A binder for this site on the bacterial nucleoid protein Hbs had to cover a broad, largely nonpolar surface built from both helices and strands. The chemical problem was to fit its aliphatic and aromatic side chains without gaps or crowding, while accommodating the lysines and arginines beside them.

The Hbs sequence was: MNKTELIDHIAQQADISKAAAGRALDAVIGGVKGTLKKGGSVTLVGFGTFAVGKRTARTGRNPRTGAAIKIKAAKVPKFRPGKALKDALN

The starting design, a 70-residue minibinder with four helices, was: QDREFEEFLRQLPGVDPRDVRAALSAMIKSPDPMAAMRAFFAEIVKDMPGDEAEEEQREFMEELERERRQ

Modelled complex:
């Protein structure tokens, strides 16, 4: 499923136009990204929580080549699913 | 929580908050919520450097898989 297919699904499921679905999806994506860039968190009630976590530095391997790669410590986005999403996945 | 969520929605430019709520609900109610969430997470990480984007997408999907198996 790509972005266009997701928009089409939202429009059908929510009974709104594709244009309205596209604007809604873009807005929530932008809002989440903006919040994470500020180092904050956002809880989308029922859906889940986006927050900033830390990834520690480590050494991994490229599974295709076997070459050692260094994975730098970084601030990374984290997601915790909310109850409604958990229920839908089970 | 509702208050923080409503404030988040209110700050979003050019949209009806009811449509945003409906979009989120539609992804949860998908016949294939994993595919819907994969597409959504891909957009969240899209502008990250390429190898970071793939790693963060994988981490998001692994969290959902962990919950699915419970």
């Amino acid at each position: 499923m790509n972005k266009t297919e997701l928009i089409d699904h939202i429009a059908q499921q929510a009974d709104i136009s594709k244009a309205a679905a596209g604007r809604a999806l873009d807005a929530v994506i932008g809002g989440v990204k903006g919040t994470l860039k500020k180092g904050g968190s956002v809880t989308l009630v029922g859906f889940g929580t986006f927050a900033v976590g830390k990834r520690t530095a480590r050494t991994g391997r490229n599974p295709r080549t076997g070459a050692a790669i260094k994975i730098k410590a970084a601030k990374v986005p984290k997601f915790r699913p909310g109850k409604a999403l958990k229920d839908a996945l089970n | 929580q509702d208050r923080e969520f409503e404030e988040f929605l209110r700050q979003l430019p050019g949209v009806d908050p009811r449509d945003v709520r409906a979009a989120l609900s539609a992804m949860i109610k998908s016949p294939d919520p994993m595919a819907a969430m994969r597409a959504f997470f891909a957009e969240i990480v899209k502008d990250m450097p390429g190898d970071e984007a793939e790693e963060e997408q994988r981490e998001f999907m692994e969290e959902l898989e962990r919950e699915r198996r419970q």

All structures and effects on binding came from computational prediction, and none was measured. Each variant was built on and compared with the reference, the best design up to that point. Substitutions always refer to the binder.

The first variant was I44->Y + E67->L. In helix 3, I44 had packed against Hbs I29, V32 and F50, while E67 in helix 4 had touched Hbs P81, formed a salt bridge with K86 and made a backbone hydrogen bond to N90. Predicted affinity fell sharply. The binder could no longer be placed reliably, so its new contacts were unknown, although tyrosine may have been too bulky for the isoleucine's niche.

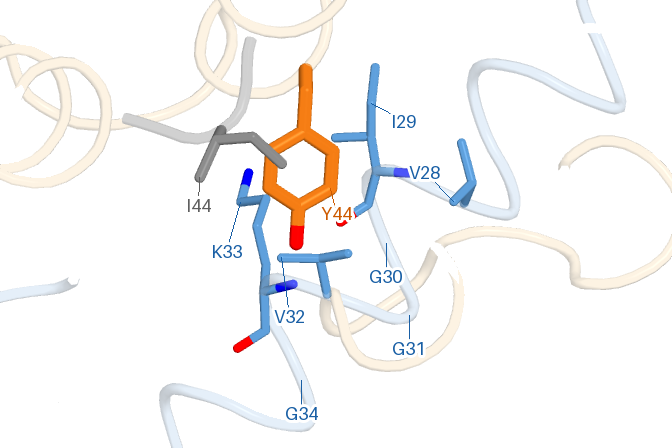
I44->Y is laid onto the reference pose beside Hbs residues V28 to G34, with the old side chain gray, the new one orange and the target blue. The close-ups each come from a single predicted structure, whose polar contacts are dashed; only those that persist from model to model count as bonds in the text.

In A39->V + E67->A, the same glutamate was replaced along with a helix 3 alanine that lay against Hbs M1 and L6. The pair was predicted to strengthen binding and became the reference. V39 additionally reached Hbs N2 and K3, and binder E43 gained a salt bridge to that lysine. A67 still touched Hbs P81 and K86, without the polar bonds. Fuller coverage of the target's N-terminus plausibly outweighed their loss.

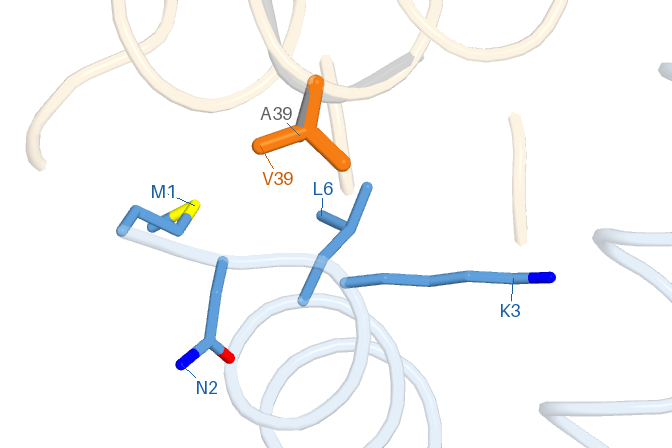
A39->V is shown with Hbs M1, N2, K3 and L6.

Next came L12->M + L24->S + F41->L + E56->Q. The loop residue L12 had touched Hbs A27, and L24 in helix 2 had met Hbs L44 and F47. F41 had rested on Hbs F50 and F79, and E56 on Hbs V76 and P77. This variant ranked lower. M12 kept its contact and Q56 hydrogen-bonded to the backbone of Hbs P77, but S24 only grazed the target and L41 lost Hbs F79. Thinner packing over the strands was the likely cost.

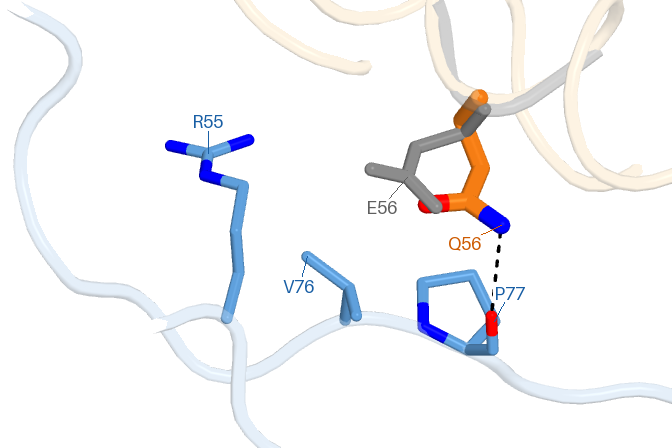
E56->Q appears beside Hbs R55, V76 and P77.

L24->N + I44->G replaced the leucine over Hbs L44 and F47 and the isoleucine against Hbs I29, V32, K33 and F50. The combination was predicted to weaken binding. N24 stayed on Hbs F47 and hydrogen-bonded to the backbone of Hbs V45, whereas G44 made scant contact. The new bond apparently could not repay the lost nonpolar burial, and glycine may also have loosened helix 3.

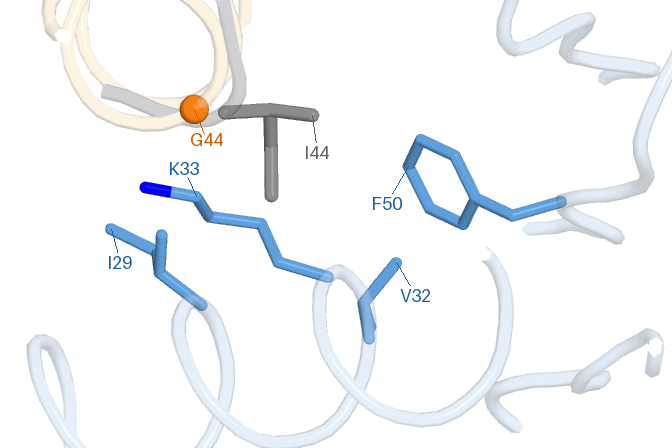
I44->G is drawn with Hbs I29, V32, K33 and F50.

Two valines changed in V20->L + V39->H, the first having packed in helix 2 against Hbs A24 and V28, the second against Hbs M1, N2, K3 and L6. The variant ranked far below the reference. L20 retained only Hbs A24 and H39 only Hbs N2, and binder V15 lost its hold on Hbs R23 and A27. Larger side chains thus covered less, suggesting that one or both had disturbed a close fit.

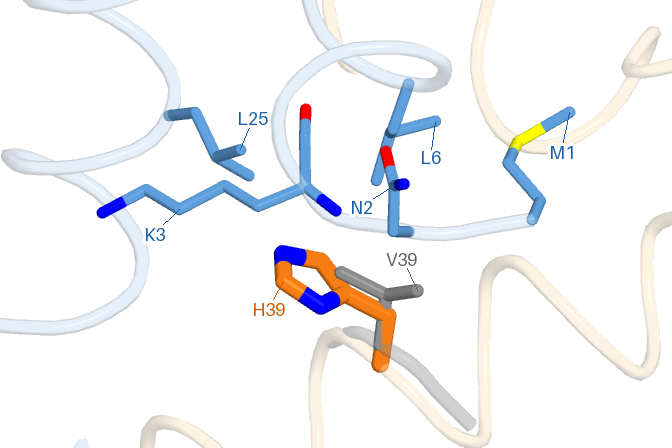
V39->H is shown among Hbs M1, N2, K3, L6 and L25.

F5->W + D19->E enlarged a helix 1 ring lying on Hbs L44 and V45 and lengthened an acid beside Hbs I16. Predicted affinity fell. Both new residues kept the same partners, while binder L24 gained Hbs V28 and binder I44 lost Hbs I29. These contacts offered no clear explanation.

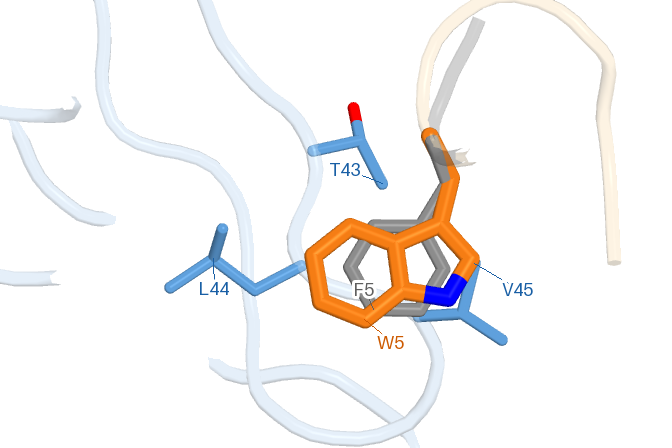
F5->W appears with Hbs T43, L44 and V45.

F8->W + M27->I + I44->V + F60->M placed a substitution in each helix. F8 had touched Hbs V28, G31, V42 and L44, and M27 had touched Hbs L6, L25 and F47. I44 had met Hbs I29, V32, K33 and F50, and F60 had covered Hbs F50 and P77 to F79. Predicted affinity rose, and all four passed into the reference. W8 added Hbs V32 and a hydrogen bond to T35. The others narrowed their contacts: I27 to Hbs F47, V44 to Hbs V32 and F50, and M60 to Hbs P77 and F79. An indole offers both a broad face and an NH donor, which may have suited this patch, but its contribution was not isolated.

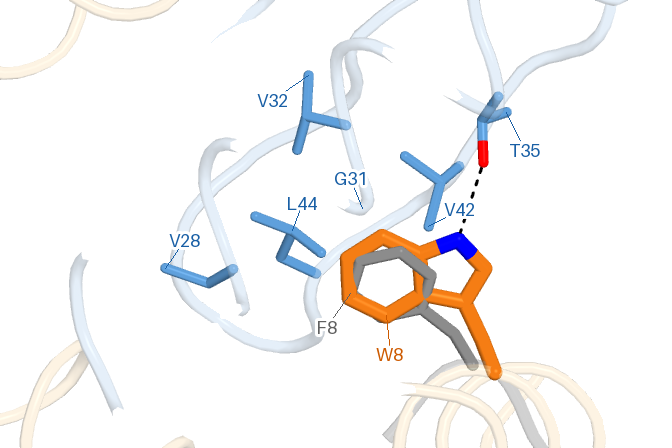
F8->W is shown with Hbs V28, G31, V32, T35, V42 and L44.

In P31->V + E52->Y, the loop proline had only brushed Hbs H9, whereas the helix 4 glutamate had formed a salt bridge with Hbs R55. These substitutions were predicted to impair binding. V31 found no lasting contact, and Y52 lay against the arginine. A neutral ring may have been a poor exchange for the ion pair, or the loop may have needed the stiffness of proline.

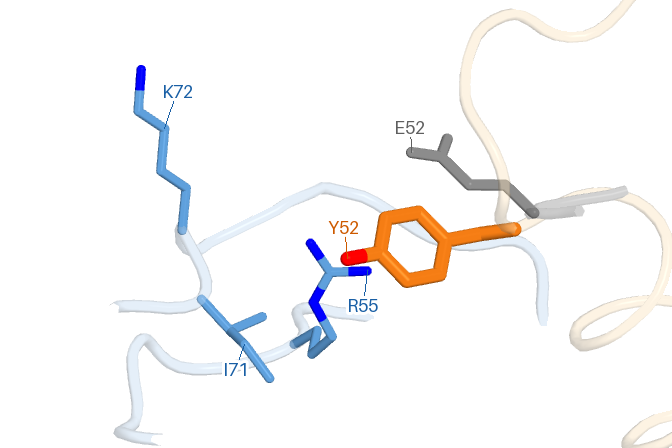
E52->Y is drawn near Hbs R55, I71 and K72.

M34->I + V45->M + E55->Q + L64->M altered helices 3 and 4. M34 had touched Hbs L89, binder V45 had skimmed Hbs P77, E55 had paired with Hbs R58, and L64 had packed against Hbs F79, P81 and L89. The result ranked lower. I34 kept its partner, M45 settled onto Hbs P77 and M64 added Hbs L85, but Q55 hardly reached the arginine. The extra packing perhaps failed to offset a lost salt bridge and the flexibility of two new methionines.

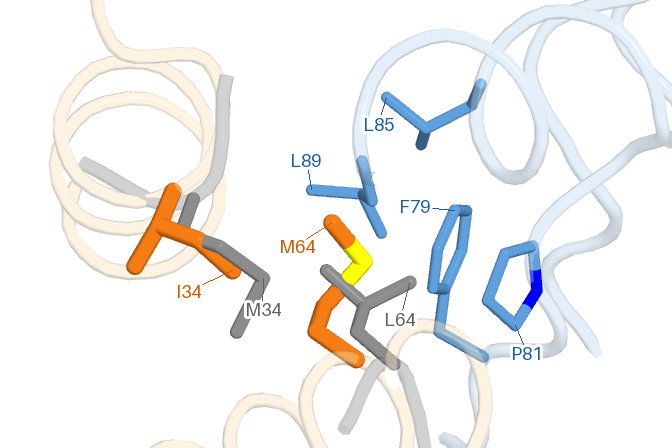
L64->M and M34->I appear with Hbs F79, P81, L85 and L89.

K29->L + E43->Y exchanged a lysine in glancing contact with Hbs H9 and Q13, and a glutamate that touched Hbs I29 and formed a salt bridge with K3. Predicted affinity fell steeply, and no reliable bound arrangement emerged. Losing the charge partner of Hbs K3 was a possible cause, though there were no new contacts to check this against.

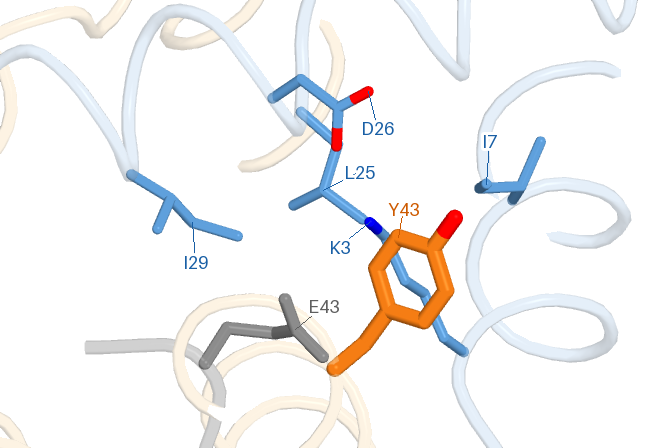
E43->Y is laid onto the reference pose near Hbs K3, I7, L25, D26 and I29.

Adjacent binder valines were replaced in V44->A + V45->T. The first had packed against Hbs V32 and F50, and the second had lightly touched Hbs P77. Binding was predicted to weaken. A44 merely grazed Hbs I29 and K33, T45 had no persistent partner, and binder K46 came close to the like-charged Hbs K3. Alanine, like glycine before it, was probably too small here, and repulsion may have added to the penalty.

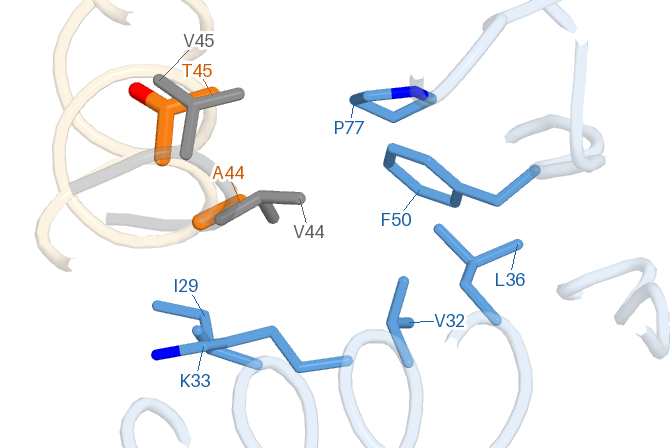
V44->A + V45->T is shown with Hbs I29, V32, K33, L36, F50 and P77.

Q1->D + L24->F involved the binder's first residue, marginally in touch with Hbs T43 and V45, and the leucine seated on Hbs V28, L44 and F47. This variant ranked much lower. D1 made no stable contact, and F24 had the same neighbours as leucine. The contacts alone did not explain the loss, although a rigid ring may have fitted the space poorly.

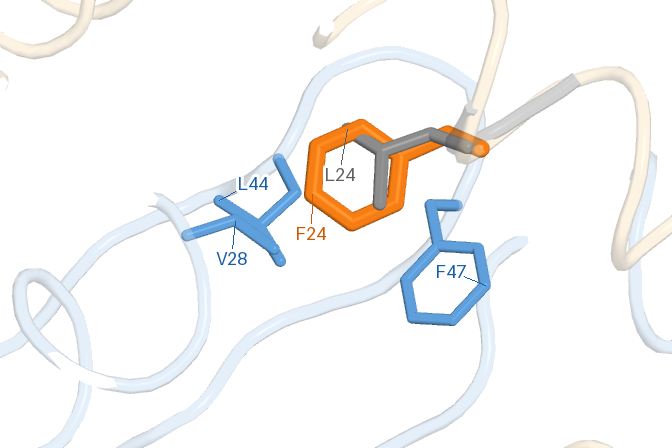
L24->F is drawn against Hbs V28, L44 and F47.

L24->F + F40->Y combined that leucine substitution with a change to the helix 3 phenylalanine lodged among Hbs L25, V28, I29, F47 and F50. The pair was predicted to impair binding severely. F24 again kept its neighbours, but Y40 lost Hbs F47, and the salt bridge from binder E52 to Hbs R55 disappeared. Burying a hydroxyl among nonpolar groups may have been costly, yet the large loss in both F24 variants also cast suspicion on that ring.

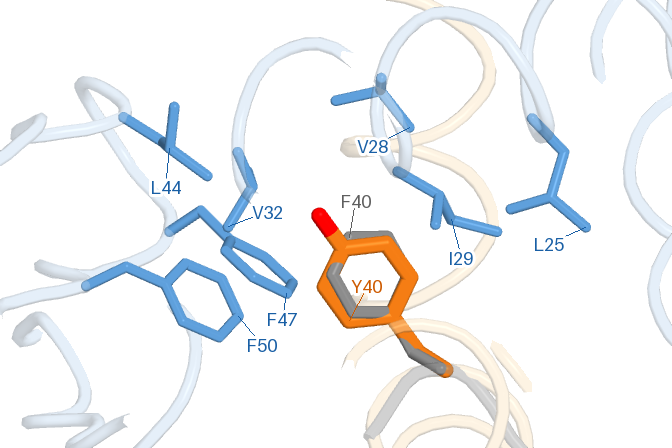
F40->Y appears among Hbs L25, V28, I29, V32, L44, F47 and F50.

In Q1->S + P33->L, the glutamine had brushed Hbs T43 and V45, and the proline early in helix 3 had touched Hbs A88. This variant was predicted to improve binding and became the reference. S1 remained peripheral, while L33 spread across Hbs L85, A88 and L89, the last of which binder M34 gave up. Binder I27 also gained Hbs I10, and binder S30 hydrogen-bonded to Hbs H9. Leucine's reach along the target's C-terminal helix was a plausible reason, though neither substitution was tested alone.

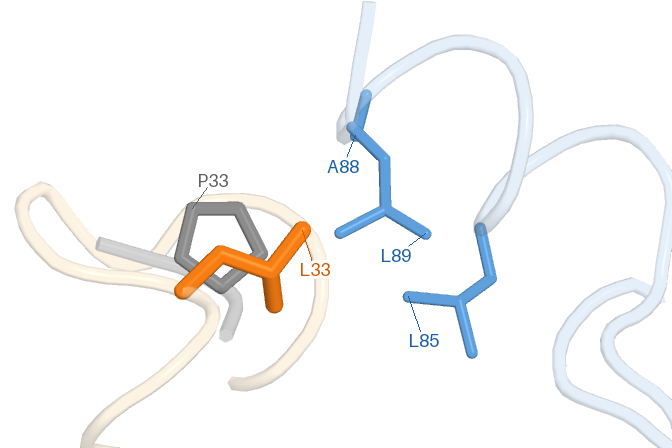
P33->L is shown beside Hbs L85, A88 and L89.

E54->Q + L64->I changed a glutamate with no regular target partner and the leucine on Hbs F79, P81 and L89. Predicted affinity was essentially unchanged, and the reference was kept. Q54 stayed out of contact and I64 held the same patch, which seemed to accept either isomer, although binder V44 lost Hbs F50.

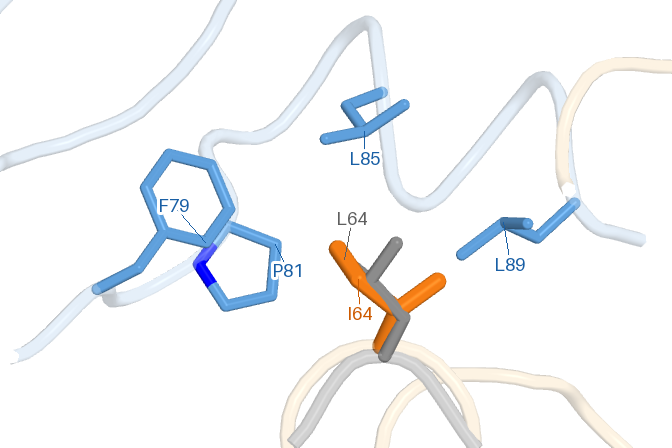
L64->I is drawn with Hbs F79, P81, L85 and L89.

F40->T + L64->I replaced the same leucine together with the ring that contacted Hbs L25, V28, I29, F47 and F50. The variant ranked far lower. T40 reached only Hbs I29 and I64 only Hbs F79, and binder V20, A23 and L24 lost contacts as others formed elsewhere. Because L64->I had been tolerated in the preceding variant, the likely cause was the gap left by exchanging a large ring for a small, polar side chain.

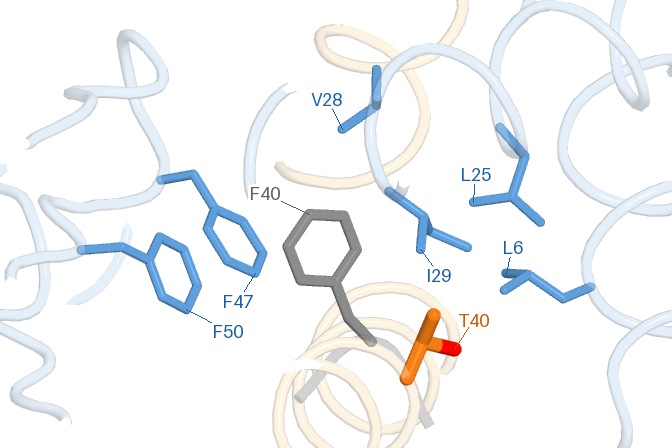
F40->T appears with Hbs L6, L25, V28, I29, F47 and F50.

The best design overall carried Q1->S + F8->W + M27->I + P33->L + A39->V + I44->V + F60->M + E67->A. It ranked far higher than the start, and its interface was predicted with confidence.

Its sequence was: SDREFEEWLRQLPGVDPRDVRAALSAIIKSPDLMAAMRVFFAEVVKDMPGDEAEEEQREMMEELERARRQ

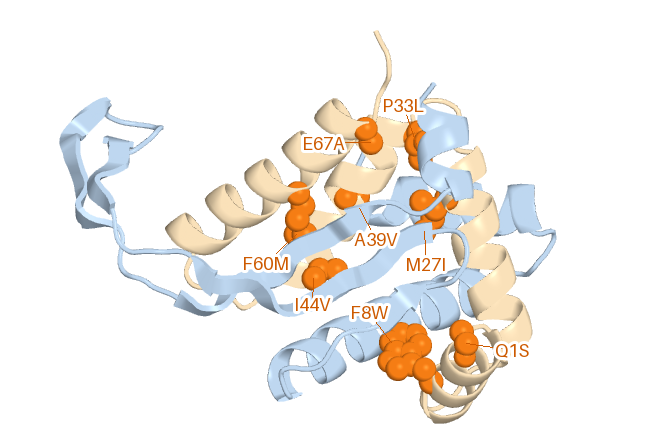
The whole final complex is shown with Hbs pale blue, the binder pale orange and the side chains that differ from the start as orange spheres.

The predictions favored a nonpolar binder core, with phenylalanine at 40 and leucine at 24 around Hbs V28 and F47, phenylalanine at 41 on Hbs F50 and F79, and valine or isoleucine at 44. Around that core, the preferred combinations had tryptophan at 8 beside Hbs T35, valine at 39 on the target's N-terminus and leucine at 33 on its C-terminal helix. Either leucine or isoleucine served at 64. The predictions also favored keeping glutamates at 43, 52 and 55, near the target's basic residues, whereas the one at 67 was dispensable. Although substitutions were always judged in groups, the rankings argued against small or polar residues in the core, aromatic rings at 24 or 44, and enlarging 20 and 39 together.